Side-chain swaps in a minibinder against an unannotated Actinomycetota protein

The target is an unannotated protein from an Actinomycetota bacterium, possibly a single domain of it.

Target sequence: MPRAQRVEVALLKSIAGHYVINAEASQVRYAEQQKLLTELVEAILESAPSALESFFLQDWQNAQTDQMRLRVVIDQVASLTDPGAKALHKRLVRPN

Starting binder sequence: MSELSLRLVRATLKVYEEGGSKAEAERVVKEALENAKNEEEKEEIRRIAPELSLLFDVLPAMNS

Predicted starting complex, target first:
Amino acid sequence: MPRAQRVEVALLKSIAGHYVINAEASQVRYAEQQKLLTELVEAILESAPSALESFFLQDWQNAQTDQMRLRVVIDQVASLTDPGAKALHKRLVRPN
Amino acid sequence: MSELSLRLVRATLKVYEEGGSKAEAERVVKEALENAKNEEEKEEIRRIAPELSLLFDVLPAMNS
């Protein structure tokens, strides 16, 4: 192949490979994240109040309804970064 | 938390984990109301329903 045609073919292959790899990787990461967050919410509910950050403990102790208790858990989950959520999940689900 | 509340949270999380829509999560509440034994259970479901919706909104979803 002439040099110009080889560059064009290489570029087209790179674009196609990029789209396929990114789509597959994105779907795997979403599924893993959804599972992690599902397990995390359940683990916090099972271990509350011990799973709660100190900032949320008084709200949990004052909660009079399950609506209020679920809100405390939601607020903690919403406050987490992705690394923070992964770290808390490791502590609660895989403590070793 | 009551068994009813925990069952609703788990059902909402199952919709989320399976990649379901907000409408599918809202159907969890609708079906629970249809299946409620009495008015006391309906009131409990109605009280927690806004927080189930918020839980679904806080968690990242593929379709947003």

All structures and binding effects here are computer predictions rather than measurements.

Round 1 makes two swaps in the binder, E17F and E51R. E17, in helix 1, rests against target K35 and T38. E51, in helix 3, hydrogen-bonds to target Q67 and also touches L70 and R71. Predicted binding is far weaker, and the starting design remains the running best. The variant has no reliable pose, so its contacts cannot be read. An arginine at 51 might be repelled by target R71, but the phenylalanine could equally be responsible.

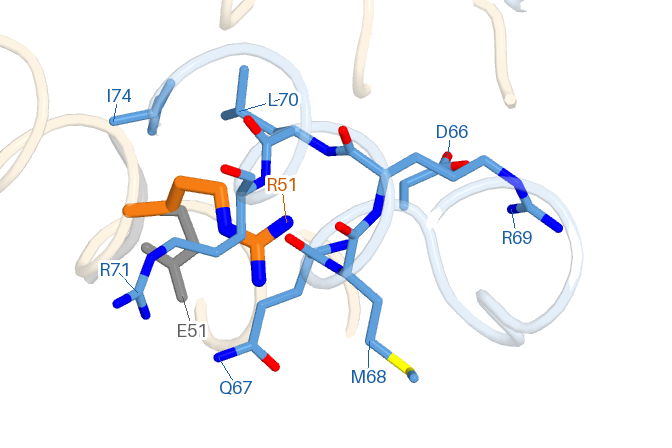
E51R near target Q67, L70 and R71, with the variant overlaid on the earlier pose, the old side chain gray, the new one orange and target residues blue. The close-ups each come from a single predicted structure, whose polar contacts are dashed; the text counts only contacts that most of the models share.

Round 2 tries Y16N, replacing a helix 1 tyrosine that lies against target Q34. The modelled interaction gets weaker, and the swap is dropped. N16 makes a backbone hydrogen bond with Q34, while binder V58 leaves target I74 and helix 3 picks up target V7, A10 and L11. The broad aromatic ring probably provides packing that a small amide cannot.

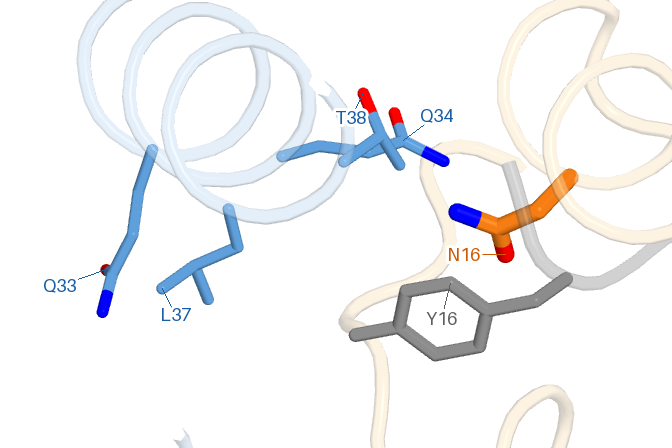
Y16N with target Q33, Q34, L37 and T38.

Round 3 pairs L6M with E17R, both in helix 1. L6 has no consistent target contact, and E17 touches target K35 and T38. Predicted binding is improved, and this variant becomes the running best. The pose shifts, and M6 reaches target L45. R17 keeps the old contacts and forms a salt bridge with target E39, despite the like charge of K35 nearby. Binder R10 also gains a salt bridge, with target E42. Extra nonpolar packing and a better match to the acidic residues are both plausible reasons, and the two swaps cannot be separated.

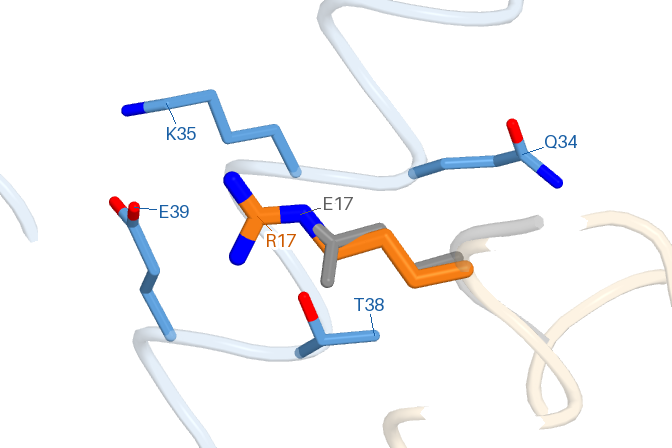
E17R with target Q34, K35, T38 and E39.

Round 4 tests N38S, at a binder loop position with no lasting contact to the target. Predicted binding is essentially unchanged, so the running best keeps N38. The serine makes no steady contact either, as expected for an exchange of small polar residues away from the interface.

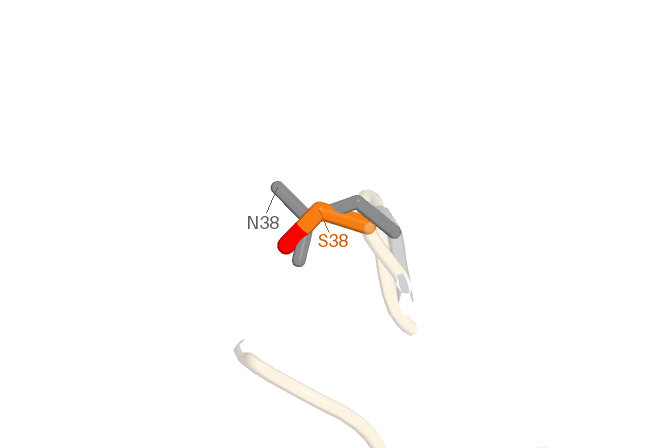
N38S, with no target residue near enough to draw.

Round 5 combines R17V and E51Y. R17 touches target K35 and T38 and pairs with E39. E51 lies along target Q67, L70 and R71, with a hydrogen bond to Q67 and, in the running best, a salt bridge to R71. The modelled interaction gets much weaker, and neither swap is kept. V17 touches Q34 and K35, and Y51 retains the packing without the polar bonds. Losing charge pairs on both helices may contribute, though the share of each swap is unknown.

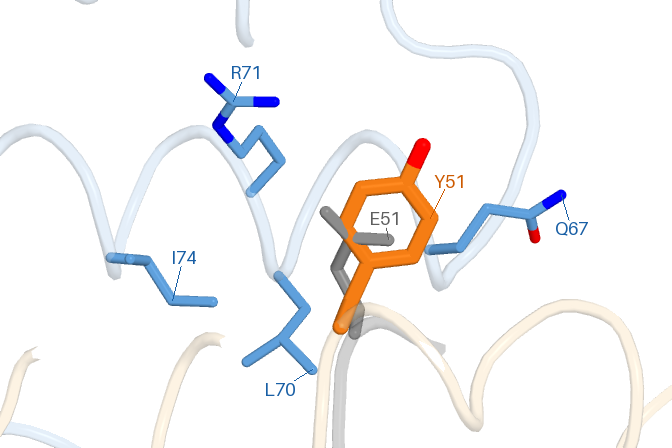
E51Y with target Q67, L70, R71 and I74.

In round 6 the swaps are R17K and L52Q. They replace the arginine paired with target E39 and a helix 3 leucine that sits against target L70. Predicted binding is sharply reduced, and the running best stands. In a shifted pose, K17 touches K35 and T38 without the salt bridge, Q52 only grazes L70, and binder M62 loses target V77 and A78. Lysine preserves the charge, so a polar amide beside L70 is a reasonable suspect, but it is not tested alone.

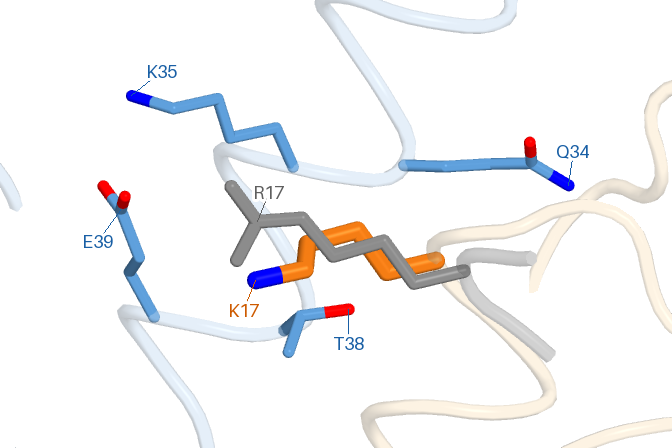
R17K with target Q34, K35, T38 and E39.

Round 7 brings P60V and N63Y to the far end of helix 3. P60 just brushes target Y30, while N63 hydrogen-bonds to the Y30 backbone and touches Y30 and Q33. Predicted binding stays about the same, and the pair is not adopted. V60 has no steady contact, and Y63 settles against target Q33 and L37, perhaps trading the hydrogen bond for packing. The salt bridge from binder R17 to target E39 disappears too, which suggests it is dispensable.

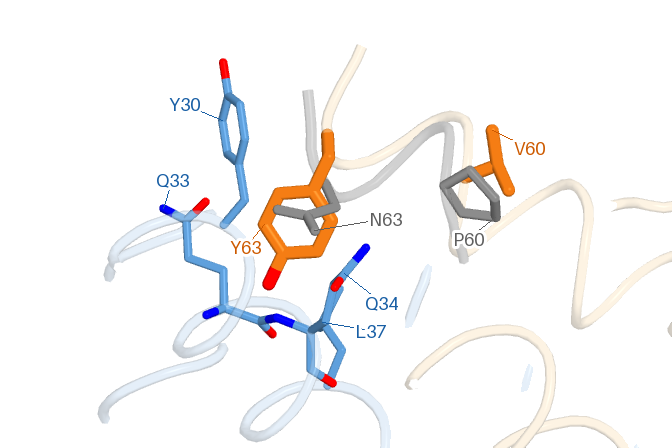
N63Y and P60V with target Y30, Q33, Q34 and L37.

Round 8 joins V58L to N63Y. V58, in helix 3, lightly touches target A78, and N63 sits against target Y30 and Q33. This time predicted binding is much weaker, so both swaps are discarded. L58 makes only glancing contact with target L11 and I74, as does Y63 with Q33, L37 and L80. Binder L54 also loses I74. Since N63Y is tolerated alongside P60V, the longer side chain at 58 may be the poor fit, although the combination could also matter.

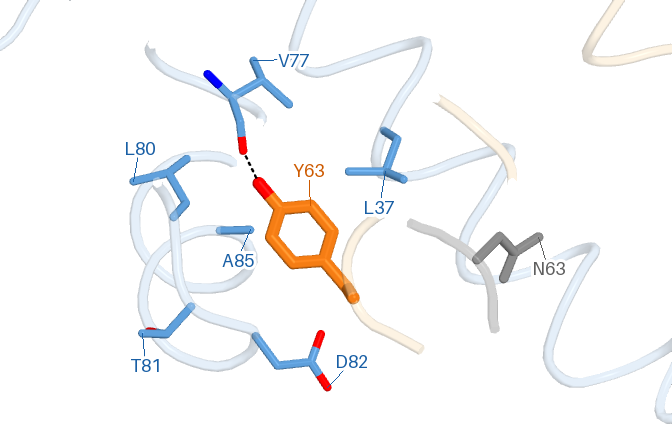
N63Y near target L37, V77 and L80, with the old binder overlaid on the new pose.

Round 9 makes the single swap L13A, shortening a helix 1 leucine that lies on target T38 and V41. The modelled interaction becomes far weaker, and L13 stays. A13 touches only target E42, and binder R17 takes over the E42 salt bridge from R10. A methyl group probably cannot fill the space over T38 and V41, leaving helix 1 less well seated.

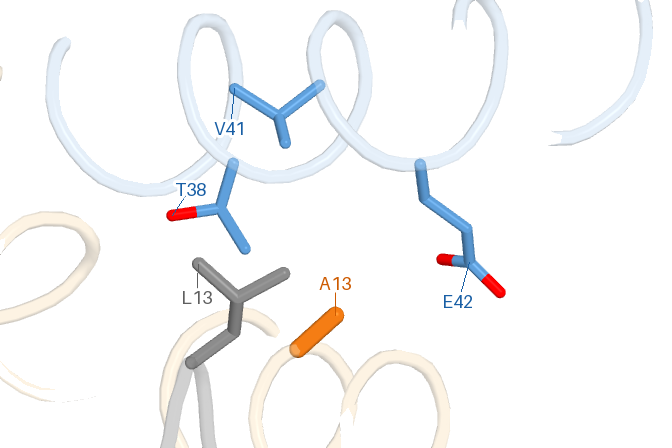
L13A with target T38, V41 and E42.

Round 10 applies V9I and R17A. V9, in helix 1, nestles against target L45 and L70, while R17 spans target K35, T38 and E39. Predicted binding is reduced, leaving the running best as it is. I9 keeps the same partners, but A17 touches only T38, and binder R10 lets go of target E42. The contacts point toward the loss of the long side chain at 17, though crowding by isoleucine cannot be excluded.

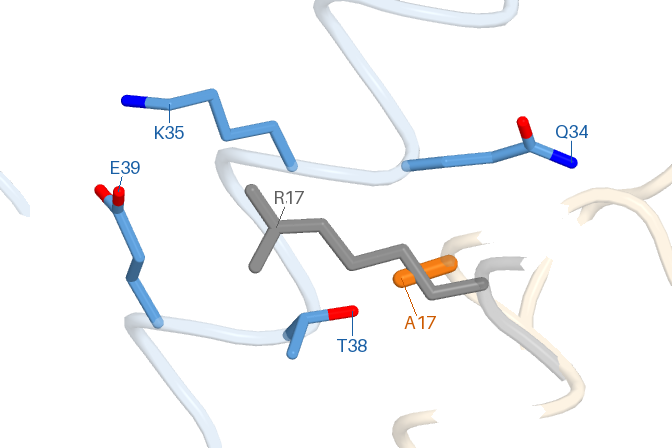
R17A with target Q34, K35, T38 and E39.

Round 11 changes the same valine on its own, with V9K, beside target L45 and L70. Predicted binding is greatly reduced, and the swap is rejected. No trustworthy pose emerges. The likely cause is the cost of burying a charged amine between leucines, which offer it no polar partner.

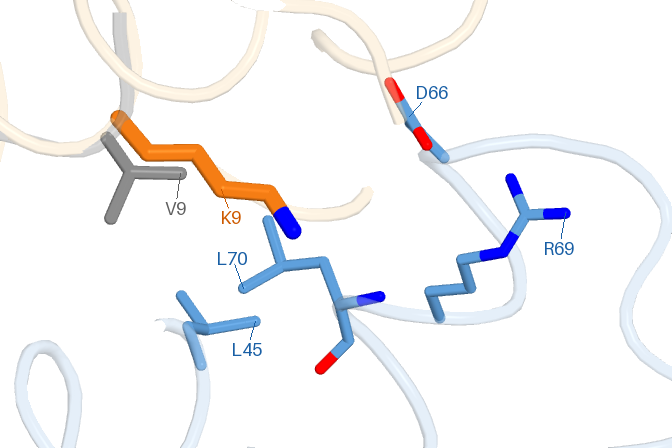
V9K near target L45, D66, R69 and L70, with the variant overlaid on the earlier pose.

Round 12 tests L55F, at a helix 3 leucine that rests on target V41 and I74. The result is a much weaker modelled interaction, so L55 is retained. F55 keeps both partners and adds target L70, but binder R10 and R17 lose their salt bridges to target E42 and E39. The rigid ring may be too bulky here, disturbing helix 1 even as it touches more of the target.

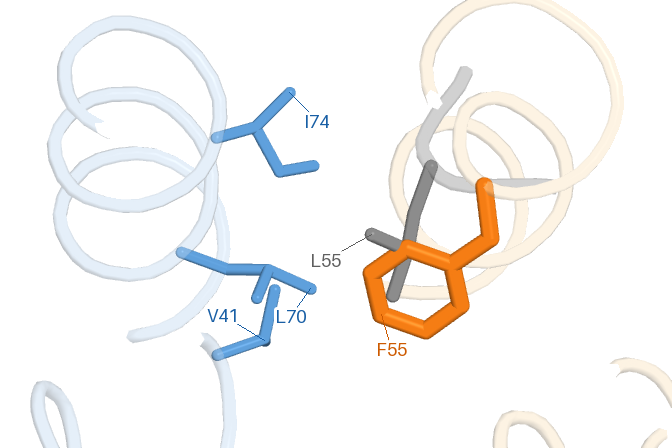
L55F with target V41, L70 and I74.

Round 13 combines L55M and L59G in helix 3, where L55 touches target V41 and I74 and L59 covers target L37. Predicted binding is far weaker, and the running best is unchanged. The pose moves, with M55 still on V41 and I74 and G59 making no steady contact. Glycine removes the packing on L37 and tends to destabilize helices, making it the likelier cause, although the swaps are not separated.

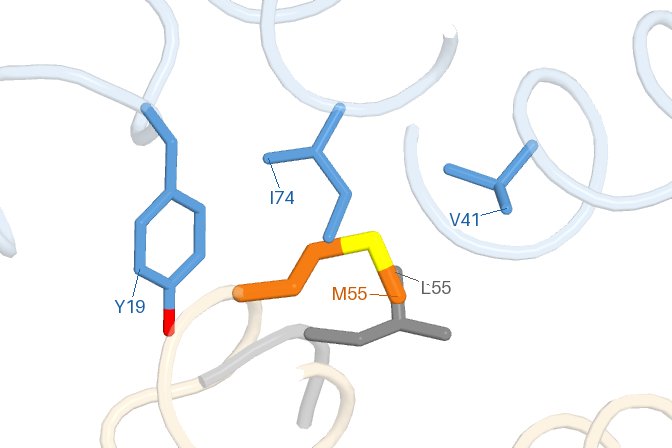
L55M near target Y19, V41 and I74, with the old binder overlaid on the new pose.

Round 14 pairs R10H with L52Q. R10, in helix 1, forms salt bridges with target E42 and E46, and L52 touches target L70. The modelled interaction is again far weaker, and neither swap carries forward. H10 hydrogen-bonds to E42 but makes no salt bridge, Q52 scarcely reaches L70, and binder L55 loses target V41. A short, mostly neutral histidine probably suits this acidic patch poorly. However, L52Q is shared with round 6 and could explain both losses.

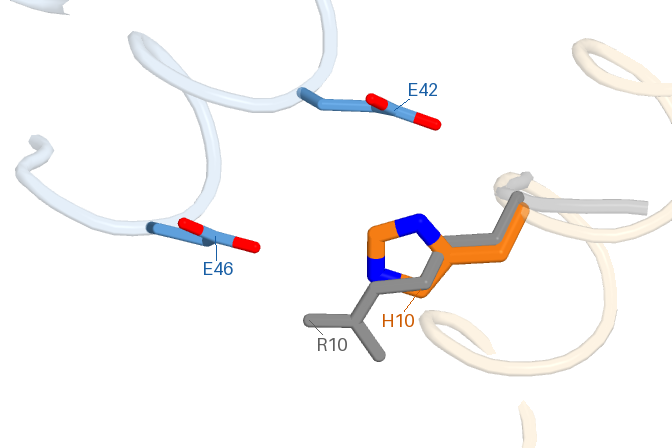
R10H near target E42 and E46, with the old binder overlaid on the new pose.

Round 15 tries L54D, replacing a helix 3 leucine that leans on target R71 and I74. Predicted binding is weaker, so the leucine remains. D54 gains a salt bridge with R71 but gives up the packing on both residues, and binder R10 and R17 lose their pairing with target E42 and E39. The new charge pair apparently does not repay these losses.

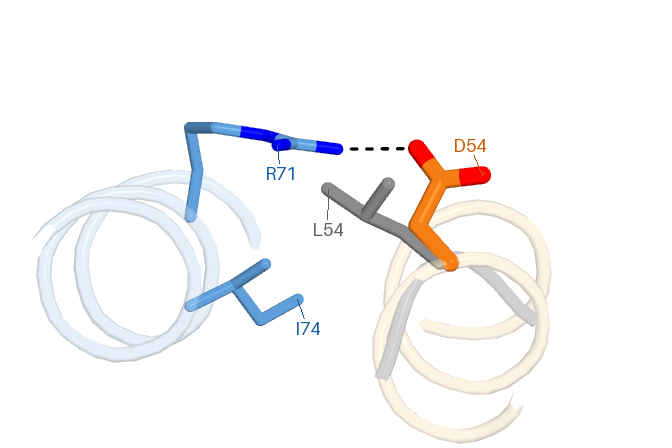
L54D near target R71 and I74, with the old binder overlaid on the new pose.

Round 16 makes the swap P60K, at the helix 3 proline that skims target Y30. The modelled interaction gets stronger, and the variant is the new running best. K60 has no steady target contact, so direct contacts do not explain the gain. Elsewhere, binder E51 and V58 settle onto target I74 and A78, respectively, while R17 loses its salt bridge to target E39. Lysine favors helices more than either proline or the valine of round 7, so it may help helix 3 lie more evenly on the target.

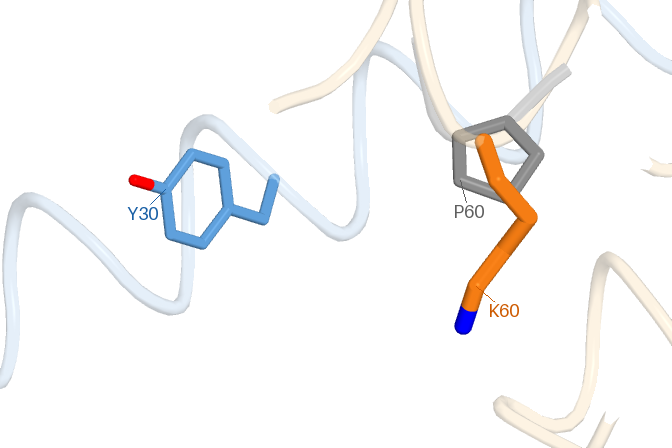
P60K with target Y30.

Round 17 combines E51L and L55M. E51 touches target Q67, L70, R71 and I74, bonding to Q67 and R71, and L55 rests on target V41 and I74. Predicted binding is about unchanged, and the running best is kept. L51 preserves the packing without the polar bonds, and M55 holds only I74. Unless the swaps offset each other, fit at 51 may matter more than negative charge. The tolerance of methionine here also adds to the suspicion on L59G in round 13.

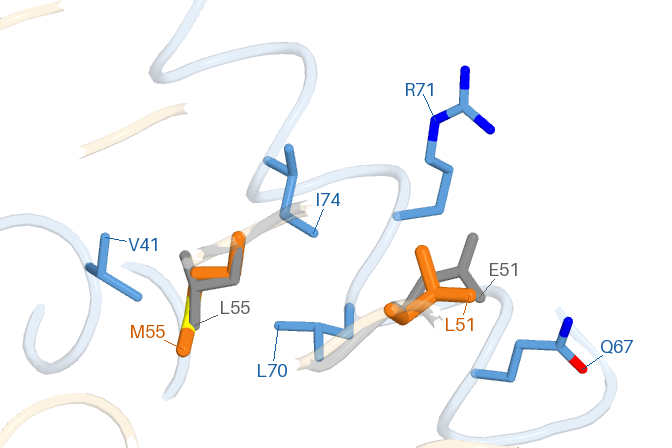
E51L and L55M with target V41, Q67, L70, R71 and I74.

The overall best is the round 16 design, which carries L6M, E17R and P60K. Its modelled interface is confident, and its predicted binding is far stronger than that of the starting design.

Final binder sequence: MSELSMRLVRATLKVYREGGSKAEAERVVKEALENAKNEEEKEEIRRIAPELSLLFDVLKAMNS

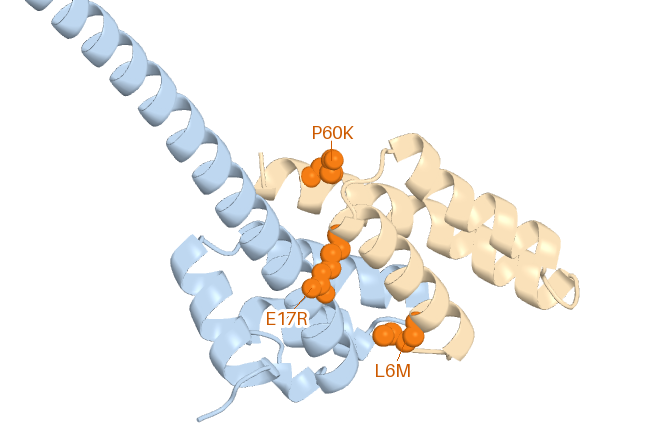
The final complex, with the target pale blue, the binder pale orange and the side chains that differ from the start as orange spheres.

The predictions favor a binder whose helices 1 and 3 cover the target's nonpolar surface at L37, V41, L45, L70 and I74 with well-sized aliphatic side chains. Single swaps support binder V9, L13, L54 and L55, along with the aromatic Y16 against target Q34. Paired swaps give less certain support to L52, V58 and L59.

Around that core, the models favor M6 near target L45, R10 facing E42 and E46, and R17 across K35 and T38, though none is tested alone. Position 51 appears to accept glutamate or leucine beside target Q67 and R71, while position 60 does better with lysine than with proline. The changes to avoid, by these predictions, are a charge at 9 or 54, a smaller side chain at 13 or 16, and an aromatic ring at 55. Glutamine at 52, leucine at 58, glycine at 59, and arginine or tyrosine at 51 are also suspect.